# Tuning a minibinder against ribosomal protein uL11

Our target was large ribosomal subunit protein uL11 from Nitratidesulfovibrio vulgaris.

Target sequence: MAKKEVAKIKLQIPAGAANPSPPVGPALGQHGLNIMAFCKEFNAKTMEQKGMITPVVITVYADRSFSFITKTPPASVLLIKAAKLEKGSGEPNRNKVGSVTMAQVEEIAALKMPDLTAKDLEAAKRNILGTARSMGIEVK

Starting minibinder, our first baseline: ESFYQKIYRLLRKKAKRLYREVMKYKDRDEKKMKNFIMWYKFFNEVIDELEKGEFDAEALNFALIALKEMEKIVEELKNQ

Modelled complex:
């Protein structure tokens, strides 16, 4: 039976580690959703991806039920992890904050292919390289 | 009464104490009061499920998180 969508909630949640702490609990509670059910379902679905920040889109229905889909982490998060940084630079190009290898860029590009508009791996790699440059991450 | 049932009873007692305390400040911030009530309802729902079933460490942690958020709201309201 088709349910009427009334809202979408977009969050970024550590895979396998969702819990009610803000922003998750308040965002779901604002719509009357079952917070524990979501956390347990998300954790079960994403347990194998522990260590990654996972974008999730939660669809809220008029009867207070929900569904969700997960996406690959943002390219910036993947680059920070690969370069072993806590966060990227706010001022790129003057002082590089870290480095990644081309092999790591290729791995990230392949992982992000489903979320990118790129049609092939080379286009995806150029997209990732652009993101690395804007963050001040050097490619070796 | 099992060890865990004693724990759940003590946690409910703490949540009730926080509820009584937050009501002293109920008129200070309507949004924070709504958030407290959401955490209180969520806490009780989780404890209800824990009391019905086998021990669930993840669910217990969720209840403890709700208690911590309730404590934060009481402290924030006191300091307004």
């Amino acid at each position: 039976m088709a349910k009427k969508e009334v809202a979408k909630i977009k969050l970024q949640i550590p895979a396998g580690a969702a819990n009610p702490s803000p922003p998750v609990g308040p965002a779901l509670g604002q719509h009357g959703l079952n917070i524990m059910a979501f956390c347990k379902e998300f954790n079960a679905k994403t347990m194998e991806q522990k260590g990654m920040i996972t974008p999730v889109v939660i669809t809220v229905y008029a009867d207070r039920s929900f569904s969700f889909i997960t996406k690959t982490p943002p390219a910036s998060v993947l680059l920070i992890k690969a370069a072993k940084l806590e966060k990227g630079s706010g001022e790129p190009n003057r002082n590089k904050v870290g480095s990644v290898t081309m092999a790591q860029v290729e791995e990230i590009a392949a992982l992000k292919m489903p979320d990118l508009t790129a049609k092939d791996l080379e286009a995806a790699k150029r997209n990732i390289l652009g993101t690395a440059r804007s963050m001040g991450i050097e490619v070796k | 009464e099992s060890f865990y049932q004693k724990i759940y009873r003590l946690l409910r007692k703490k949540a009730k104490r926080l509820y009584r305390e937050v009501m002293k400040y109920k008129d200070r911030d309507e949004k924070k009061m709504k958030n407290f009530i959401m955490w209180y309802k969520f806490f009780n729902e989780v404890i209800d499920e824990l009391e019905k079933g086998e021990f669930d460490a993840e669910a217990l942690n969720f209840a403890l998180i709700a208690l911590k958020e309730m404590e934060k709201i009481v402290e924030e309201l006191k300091n307004q």

Every structure and binding outcome here came from computation, and none was measured.

## The contacts along helices 2 and 3

Let's begin with Glu58Gln, Phe62Val and Glu69Tyr, all in the binder's third helix. With these, the binder was predicted to hold the target far less tightly than the baseline. Glu58 had made a salt bridge to target Lys40 and a hydrogen bond to target Asn43. Phe62 had covered target Asn19, Pro20, Met36 and Cys39, while Glu69 had rested on target Pro22. The mutant could not be placed reliably. Losing a charge and much of a hydrophobic side chain might explain that, but we couldn't separate the effects.

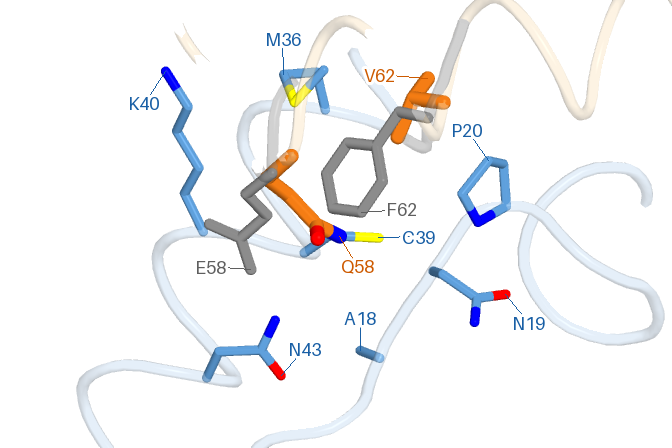
Phe62Val and Glu58Gln near target Pro20, Met36, Lys40 and Asn43, with old side chains gray, new ones orange and target residues blue. Here and below, any dashes link polar atoms that lie close in one sampled model; the text counts only contacts that most of the models share.

For the mutant with Phe42Tyr in helix 2 and Ile65Thr in helix 3, predicted affinity fell steeply. Phe42 had sat against target Pro20, Ile35 and Met36, and Ile65 against target Asn19 and Pro20. No dependable complex emerged. Both mutations brought a hydroxyl to a largely nonpolar patch, where burying it without a partner could have been costly.

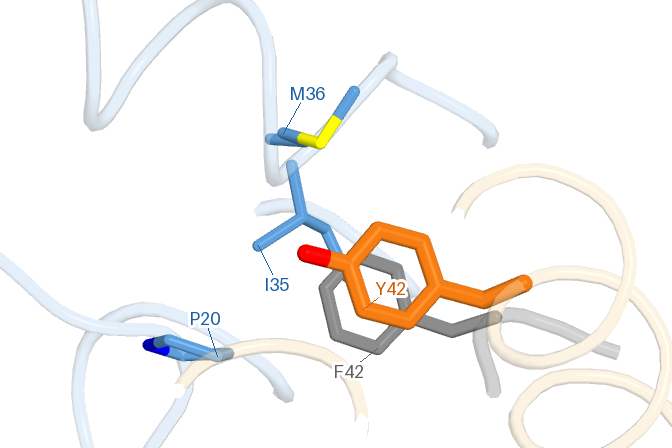
Phe42Tyr beside target Pro20, Ile35 and Met36.

With Trp39Tyr in helix 2, plus Phe62Ile and Glu69Trp, modelled binding held roughly steady, and the baseline stayed. Trp39 had touched target Pro20 and Pro26, whereas tyrosine lay against Pro20 and hydrogen-bonded to its backbone. Trp69 kept the contact with target Pro22 and added a hydrogen bond to target Ser21. But the smaller Ile62 reached only target Pro20 and Met36, and binder Glu58 lost its salt bridge and hydrogen bond. Gains and losses may have cancelled.

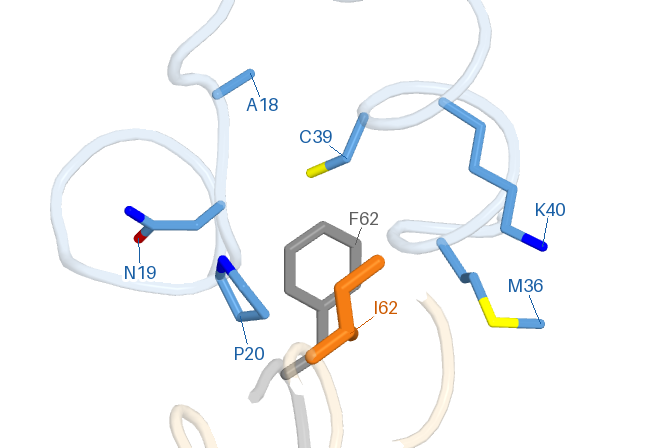
Phe62Ile beside target Asn19, Pro20, Met36 and Cys39.

Now take Trp39Tyr and Phe62Ile with Lys16Glu in helix 1. This mutant came out about level with the baseline in the predictions. Tyr39 and Ile62 behaved as before, Glu58 again lost its polar links, and neither residue at binder position 16 steadily touched the target. Apparently this combination could break even without Trp69.

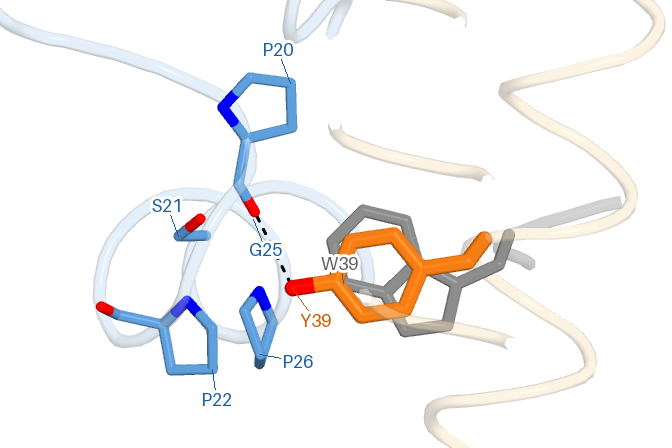
Trp39Tyr beside target Pro20, Ser21, Pro22 and Pro26.

In the mutant carrying Met38Gly and Trp39Val, the computed interaction was greatly weakened. Met38, in helix 2, had leaned on target Pro26 and Gly29, next to the binder's Trp39. The new placement was uncertain. Glycine has no side chain, valine is short, and neither favors a helix, so both packing and helix stability may have suffered.

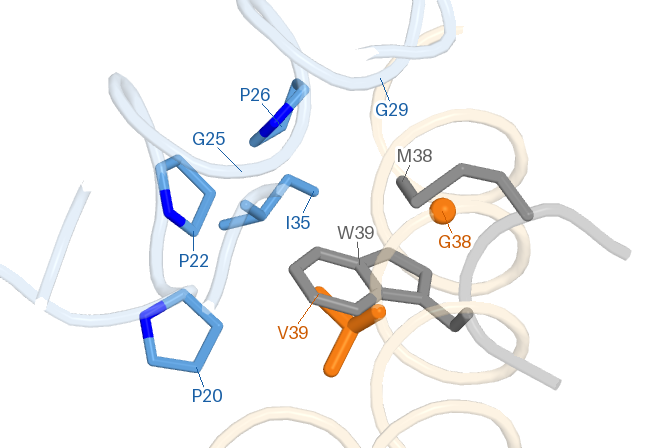
Trp39Val and Met38Gly near target Pro20, Pro26 and Gly29.

The mutant with Trp39Tyr, Glu58Tyr and Ala59Tyr was little different from the baseline in predicted binding, and was not kept. Tyr39 again bonded to the backbone of target Pro20. In helix 3, Tyr58 lay against target Met36 and Lys40 and still hydrogen-bonded to target Asn43, while Tyr59 pressed on that methionine, which alanine had only grazed. However, the salt bridges from binder Asp56 and Glu58 to target Lys40 were gone, perhaps offsetting the added packing.

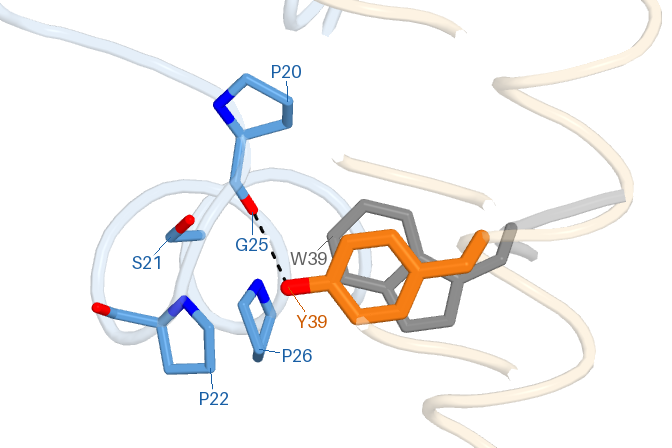
Trp39Tyr with target Pro20, Gly25 and Pro26.

## The nonpolar surface around target Pro20

With Met38Asn, Trp39Leu and Phe42Tyr, the modelled binder appeared to bind far less tightly. The original side chains had formed a hydrophobic strip over target Pro20, Pro26, Gly29, Ile35 and Met36. A smaller, more polar strip probably suited that surface poorly, although the mutant's position was too uncertain to read contacts from.

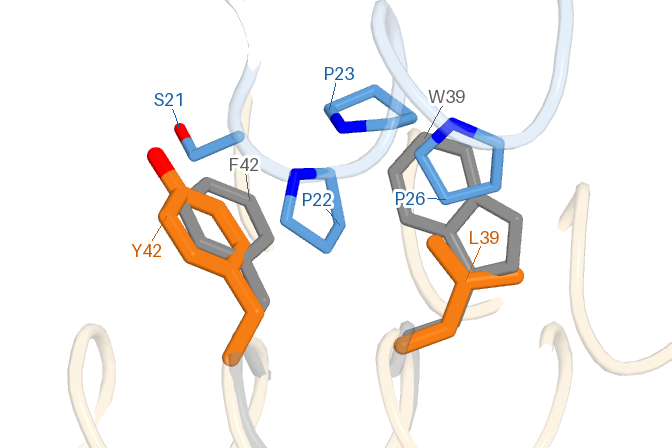
Trp39Leu and Phe42Tyr near target Ser21, Pro22, Pro23 and Pro26, with the old binder overlaid on the new pose.

What about Phe42Leu, Phe62Ile and Glu69Trp? For this mutant, predicted affinity fell relative to the baseline. Leu42 kept target Pro20 and Ile35 but lost Met36, Ile62 gave up target Asn19 and Cys39, and Trp69 touched only target Pro22. Binder Met38 also left target Gly29, and Glu58 lost its salt bridge. The interface seemed to have thinned with little in return.

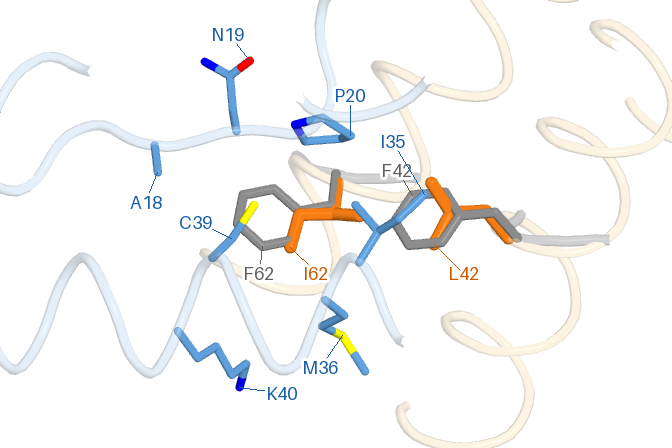
Phe62Ile and Phe42Leu near target Pro20, Ile35, Met36 and Cys39.

With Trp39Glu, Glu49Met and Glu69Trp, computed binding weakened. Glu49, in helix 2, had rested on target Met36, but without a trustworthy complex we couldn't tell whether methionine did likewise. One plausible cost lay at binder position 39, where a charged group replaced an aromatic ring facing the target's prolines.

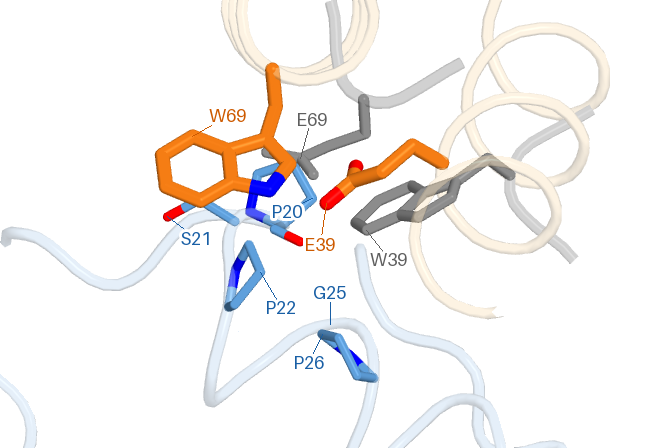
Trp39Glu and Glu69Trp near target Pro20, Ser21, Pro22 and Pro26.

Next came Met38Trp, Trp39Val and Ile65Ser, a mutant expected to come out far behind the baseline. It found no well-defined position on the target. Valine and serine both removed bulk that had covered target Pro20, and a tryptophan one position earlier in helix 2 apparently could not make up for it.

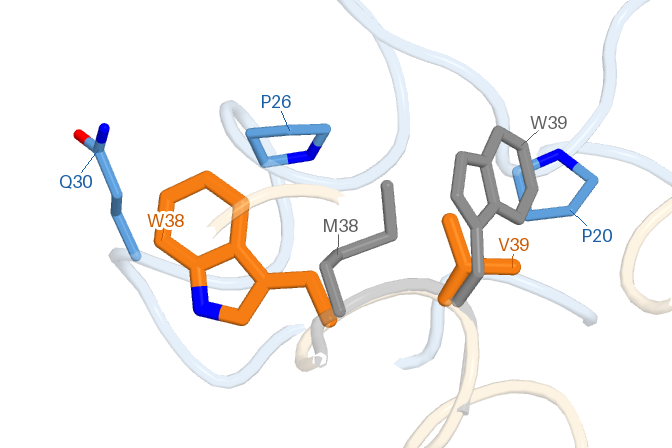
Met38Trp and Trp39Val near target Pro20, Pro26 and Gln30, with the old binder overlaid on the new pose.

In the Phe62Trp and Ile65Ser mutant, the predicted interaction was severely weakened. Both original residues had met target Asn19 and Pro20, and the new arrangement was unreliable. Tryptophan may have been too large, or serine too small and polar. Notice that every mutant with a polar residue at binder position 65 had fared badly, though always alongside other mutations.

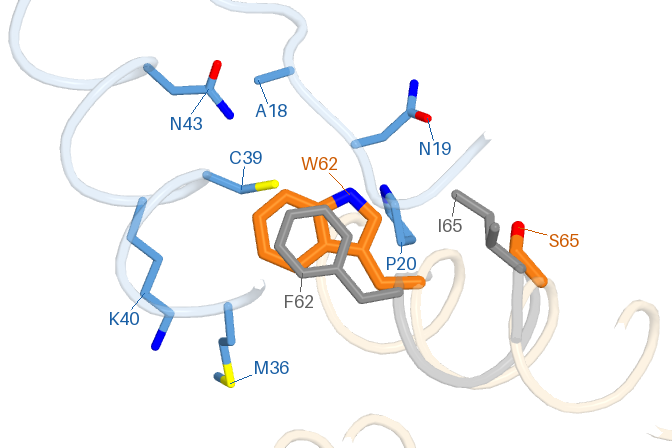
Phe62Trp and Ile65Ser near target Asn19, Pro20, Met36 and Cys39.

## The target's proline-rich loop

The mutant combining Trp39Tyr, Ile47Val and Glu69Trp was predicted to be a far stronger binder, and it became the baseline. Tyr39 hydrogen-bonded to the backbone of target Pro20, and Trp69 bonded to target Ser21 while lying against Ser21 and Pro22. Binder Asn35 now met target Pro26, and binder Met38 traded target Gly29 for Gly25. Position 47, in helix 2, made no steady contact before or after.

Why might this have suited the loop? Tyrosine offers a flat ring for proline to rest on and a hydroxyl for a backbone carbonyl. And unlike the earlier Tyr39 mutants, this one preserved the salt bridges to target Lys40. Still, no mutation was isolated, so even Val47 may have contributed.

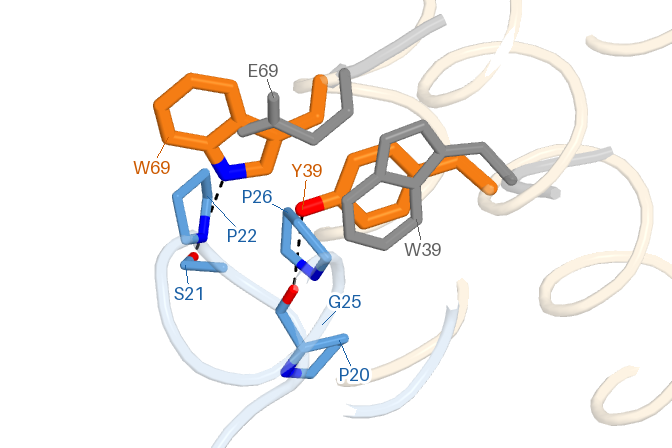
Trp39Tyr and Glu69Trp beside target Pro20, Ser21, Pro22 and Pro26.

With Asn35Asp in helix 2 and the reversal Trp69Glu, the binder was predicted to bind about as tightly as this new baseline, which we kept. Asp35 still touched target Pro26, and Glu69 reproduced tryptophan's contacts with target Ser21 and Pro22, hydrogen bond included. Unless the mutations offset each other, the large ring was dispensable here.

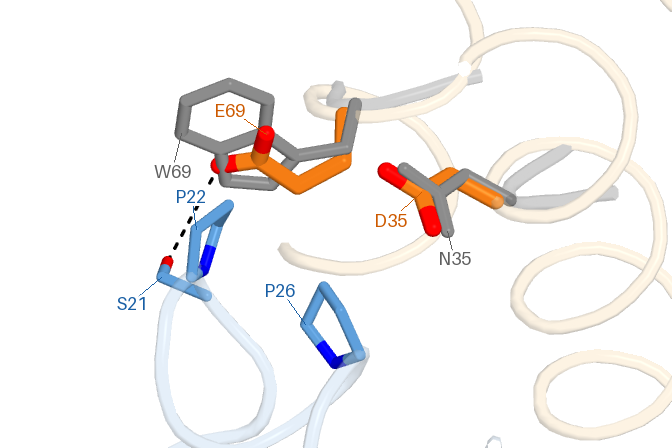
Trp69Glu and Asn35Asp beside target Ser21, Pro22 and Pro26.

## The central patch and the surrounding scaffold

For the mutant with Phe42Leu, Asn44His and Phe62Ile, predicted affinity rose slightly, and all three mutations joined the baseline. Leu42 let go of target Met36, and Ile62 of target Asn19 and Cys39. Binder Glu58 now lay against target Lys40 without a salt bridge, and binder Ile65 lost a contact with target Ser21. Position 44, in helix 2, had no steady contact either way. These changes didn't explain the gain. But recall that Leu42 and Ile62 had appeared in a losing mutant that still had Trp39, so their value probably depended on the surrounding sequence.

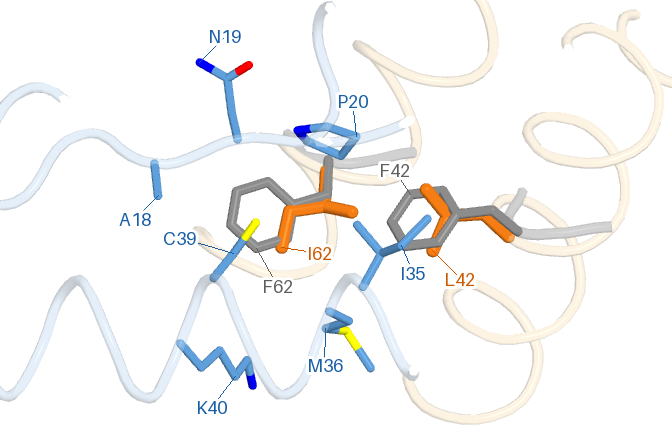
Phe62Ile and Phe42Leu beside target Asn19, Pro20, Ile35 and Met36.

With Ile7Arg in helix 1 and Lys26Ala in a binder loop, modelled binding improved slightly, and both were carried forward. Neither position held a steady contact with the target, before or after. An effect on the binder's fold or charge distribution was possible, but the interface offered no explanation.

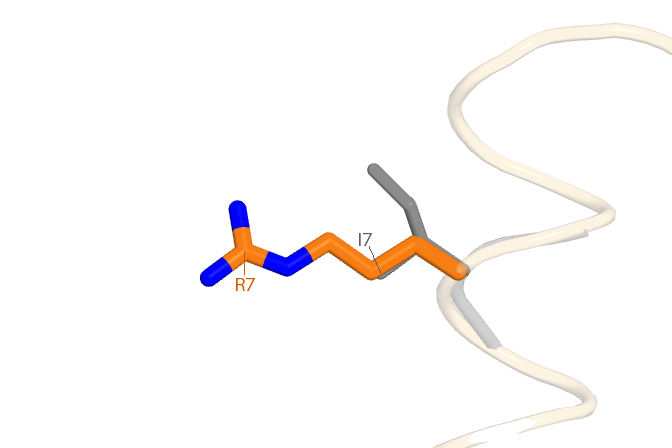
Ile7Arg on the binder, with no target residue near enough to be drawn.

Then came two reversals, Leu42Phe and Trp69Glu. This mutant was predicted to come out behind the baseline. Phe42 regained target Met36, and Glu69 maintained the contacts with target Ser21 and Pro22. Elsewhere, though, binder Met38 lost target Ile35, binder Glu49 lost target Met36, and binder Glu58 lost its hydrogen bond to target Asn43. Since Trp69Glu had seemed tolerable earlier, one reading was that phenylalanine fitted less well alongside Ile62, although this pair of mutations couldn't prove it.

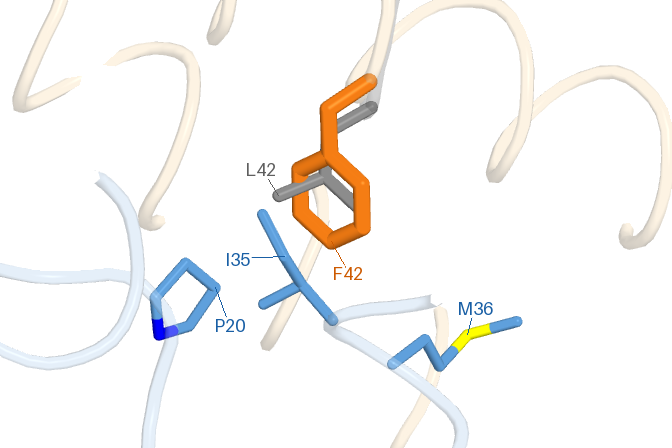
Leu42Phe beside target Pro20, Ile35 and Met36.

In the mutant with Asn35Trp, Tyr39Ile and Ile62Phe, the computed interaction was sharply weakened. Trp35 spread beyond target Pro26 onto Pro22 and Gly25, and Phe62 recovered target Asn19 and Cys39. Yet Ile39 only brushed target Pro20 and had no hydroxyl for its backbone, and binder Ile65 slipped off that proline too. Broader contact elsewhere apparently could not replace a close fit there.

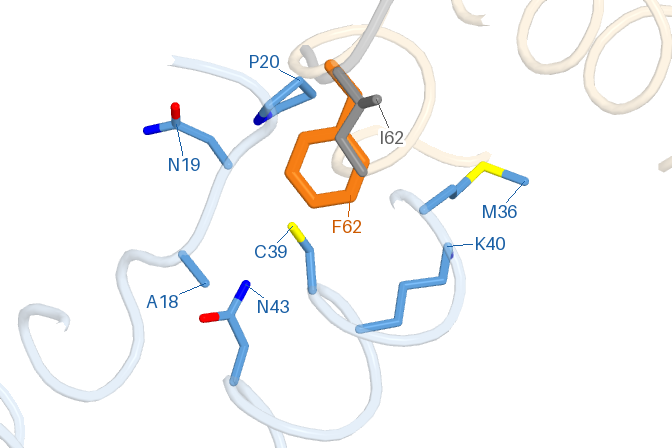
Ile62Phe beside target Asn19, Pro20, Met36 and Cys39.

The mutant with Gln5Leu, His44Asn and Leu60Phe, one mutation in each helix, was essentially no different from the baseline in predicted binding, and was not kept. None of these residues, old or new, steadily touched the target. That suggested His44 had mattered little when it arrived with Leu42 and Ile62.

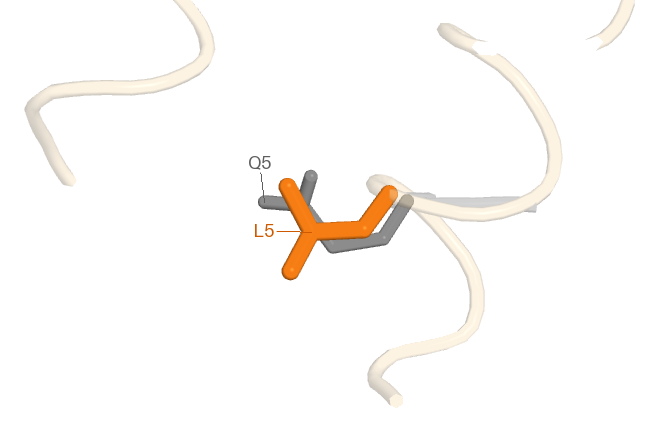
Gln5Leu on the binder, with no target residue close enough to be shown.

## The interface as a whole

The best design carried Ile7Arg, Lys26Ala, Trp39Tyr, Phe42Leu, Asn44His, Ile47Val, Phe62Ile and Glu69Trp. It was predicted to bind far better than the starting design, and its interface was modelled with confidence.

Final sequence: ESFYQKRYRLLRKKAKRLYREVMKYADRDEKKMKNFIMYYKLFHEVVDELEKGEFDAEALNIALIALKWMEKIVEELKNQ

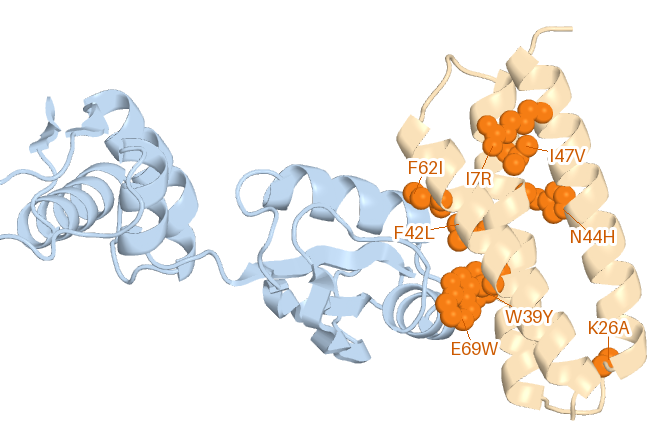
The whole final complex, with the target pale blue, the binder pale orange and the side chains that differ from the start as orange spheres.

So what did this target want? The predictions favored a close, mostly nonpolar fit around target Pro20, supplied by binder positions 39, 42, 62 and 65. At 39 they favored tyrosine, with its ring and its bond to the target backbone. With that in place, leucine at 42 and isoleucine at 62 were large enough, alongside isoleucine at 65. Binder Met38 extended this surface over target Gly25, Pro26 and Ile35, while binder Val46 and Glu49 covered target Met36.

At the edges, the favored design set Asn35 against target Pro26 and Trp69 against target Ser21 and Pro22, though acidic residues made the same contacts. It also kept Asp56 in a salt bridge with target Lys40 and Glu58 in a hydrogen bond with target Asn43.

The predictions disfavored mutants with a nonaromatic residue at binder position 39, a replacement for Met38, tyrosine at 42, valine or tryptophan at 62, or a small polar residue at 65. Those mutations always came in combinations, so treat each as a caution. Above all, the predictions favored keeping target Pro20 enclosed and its backbone hydrogen-bonded, with a charged partner still facing target Lys40.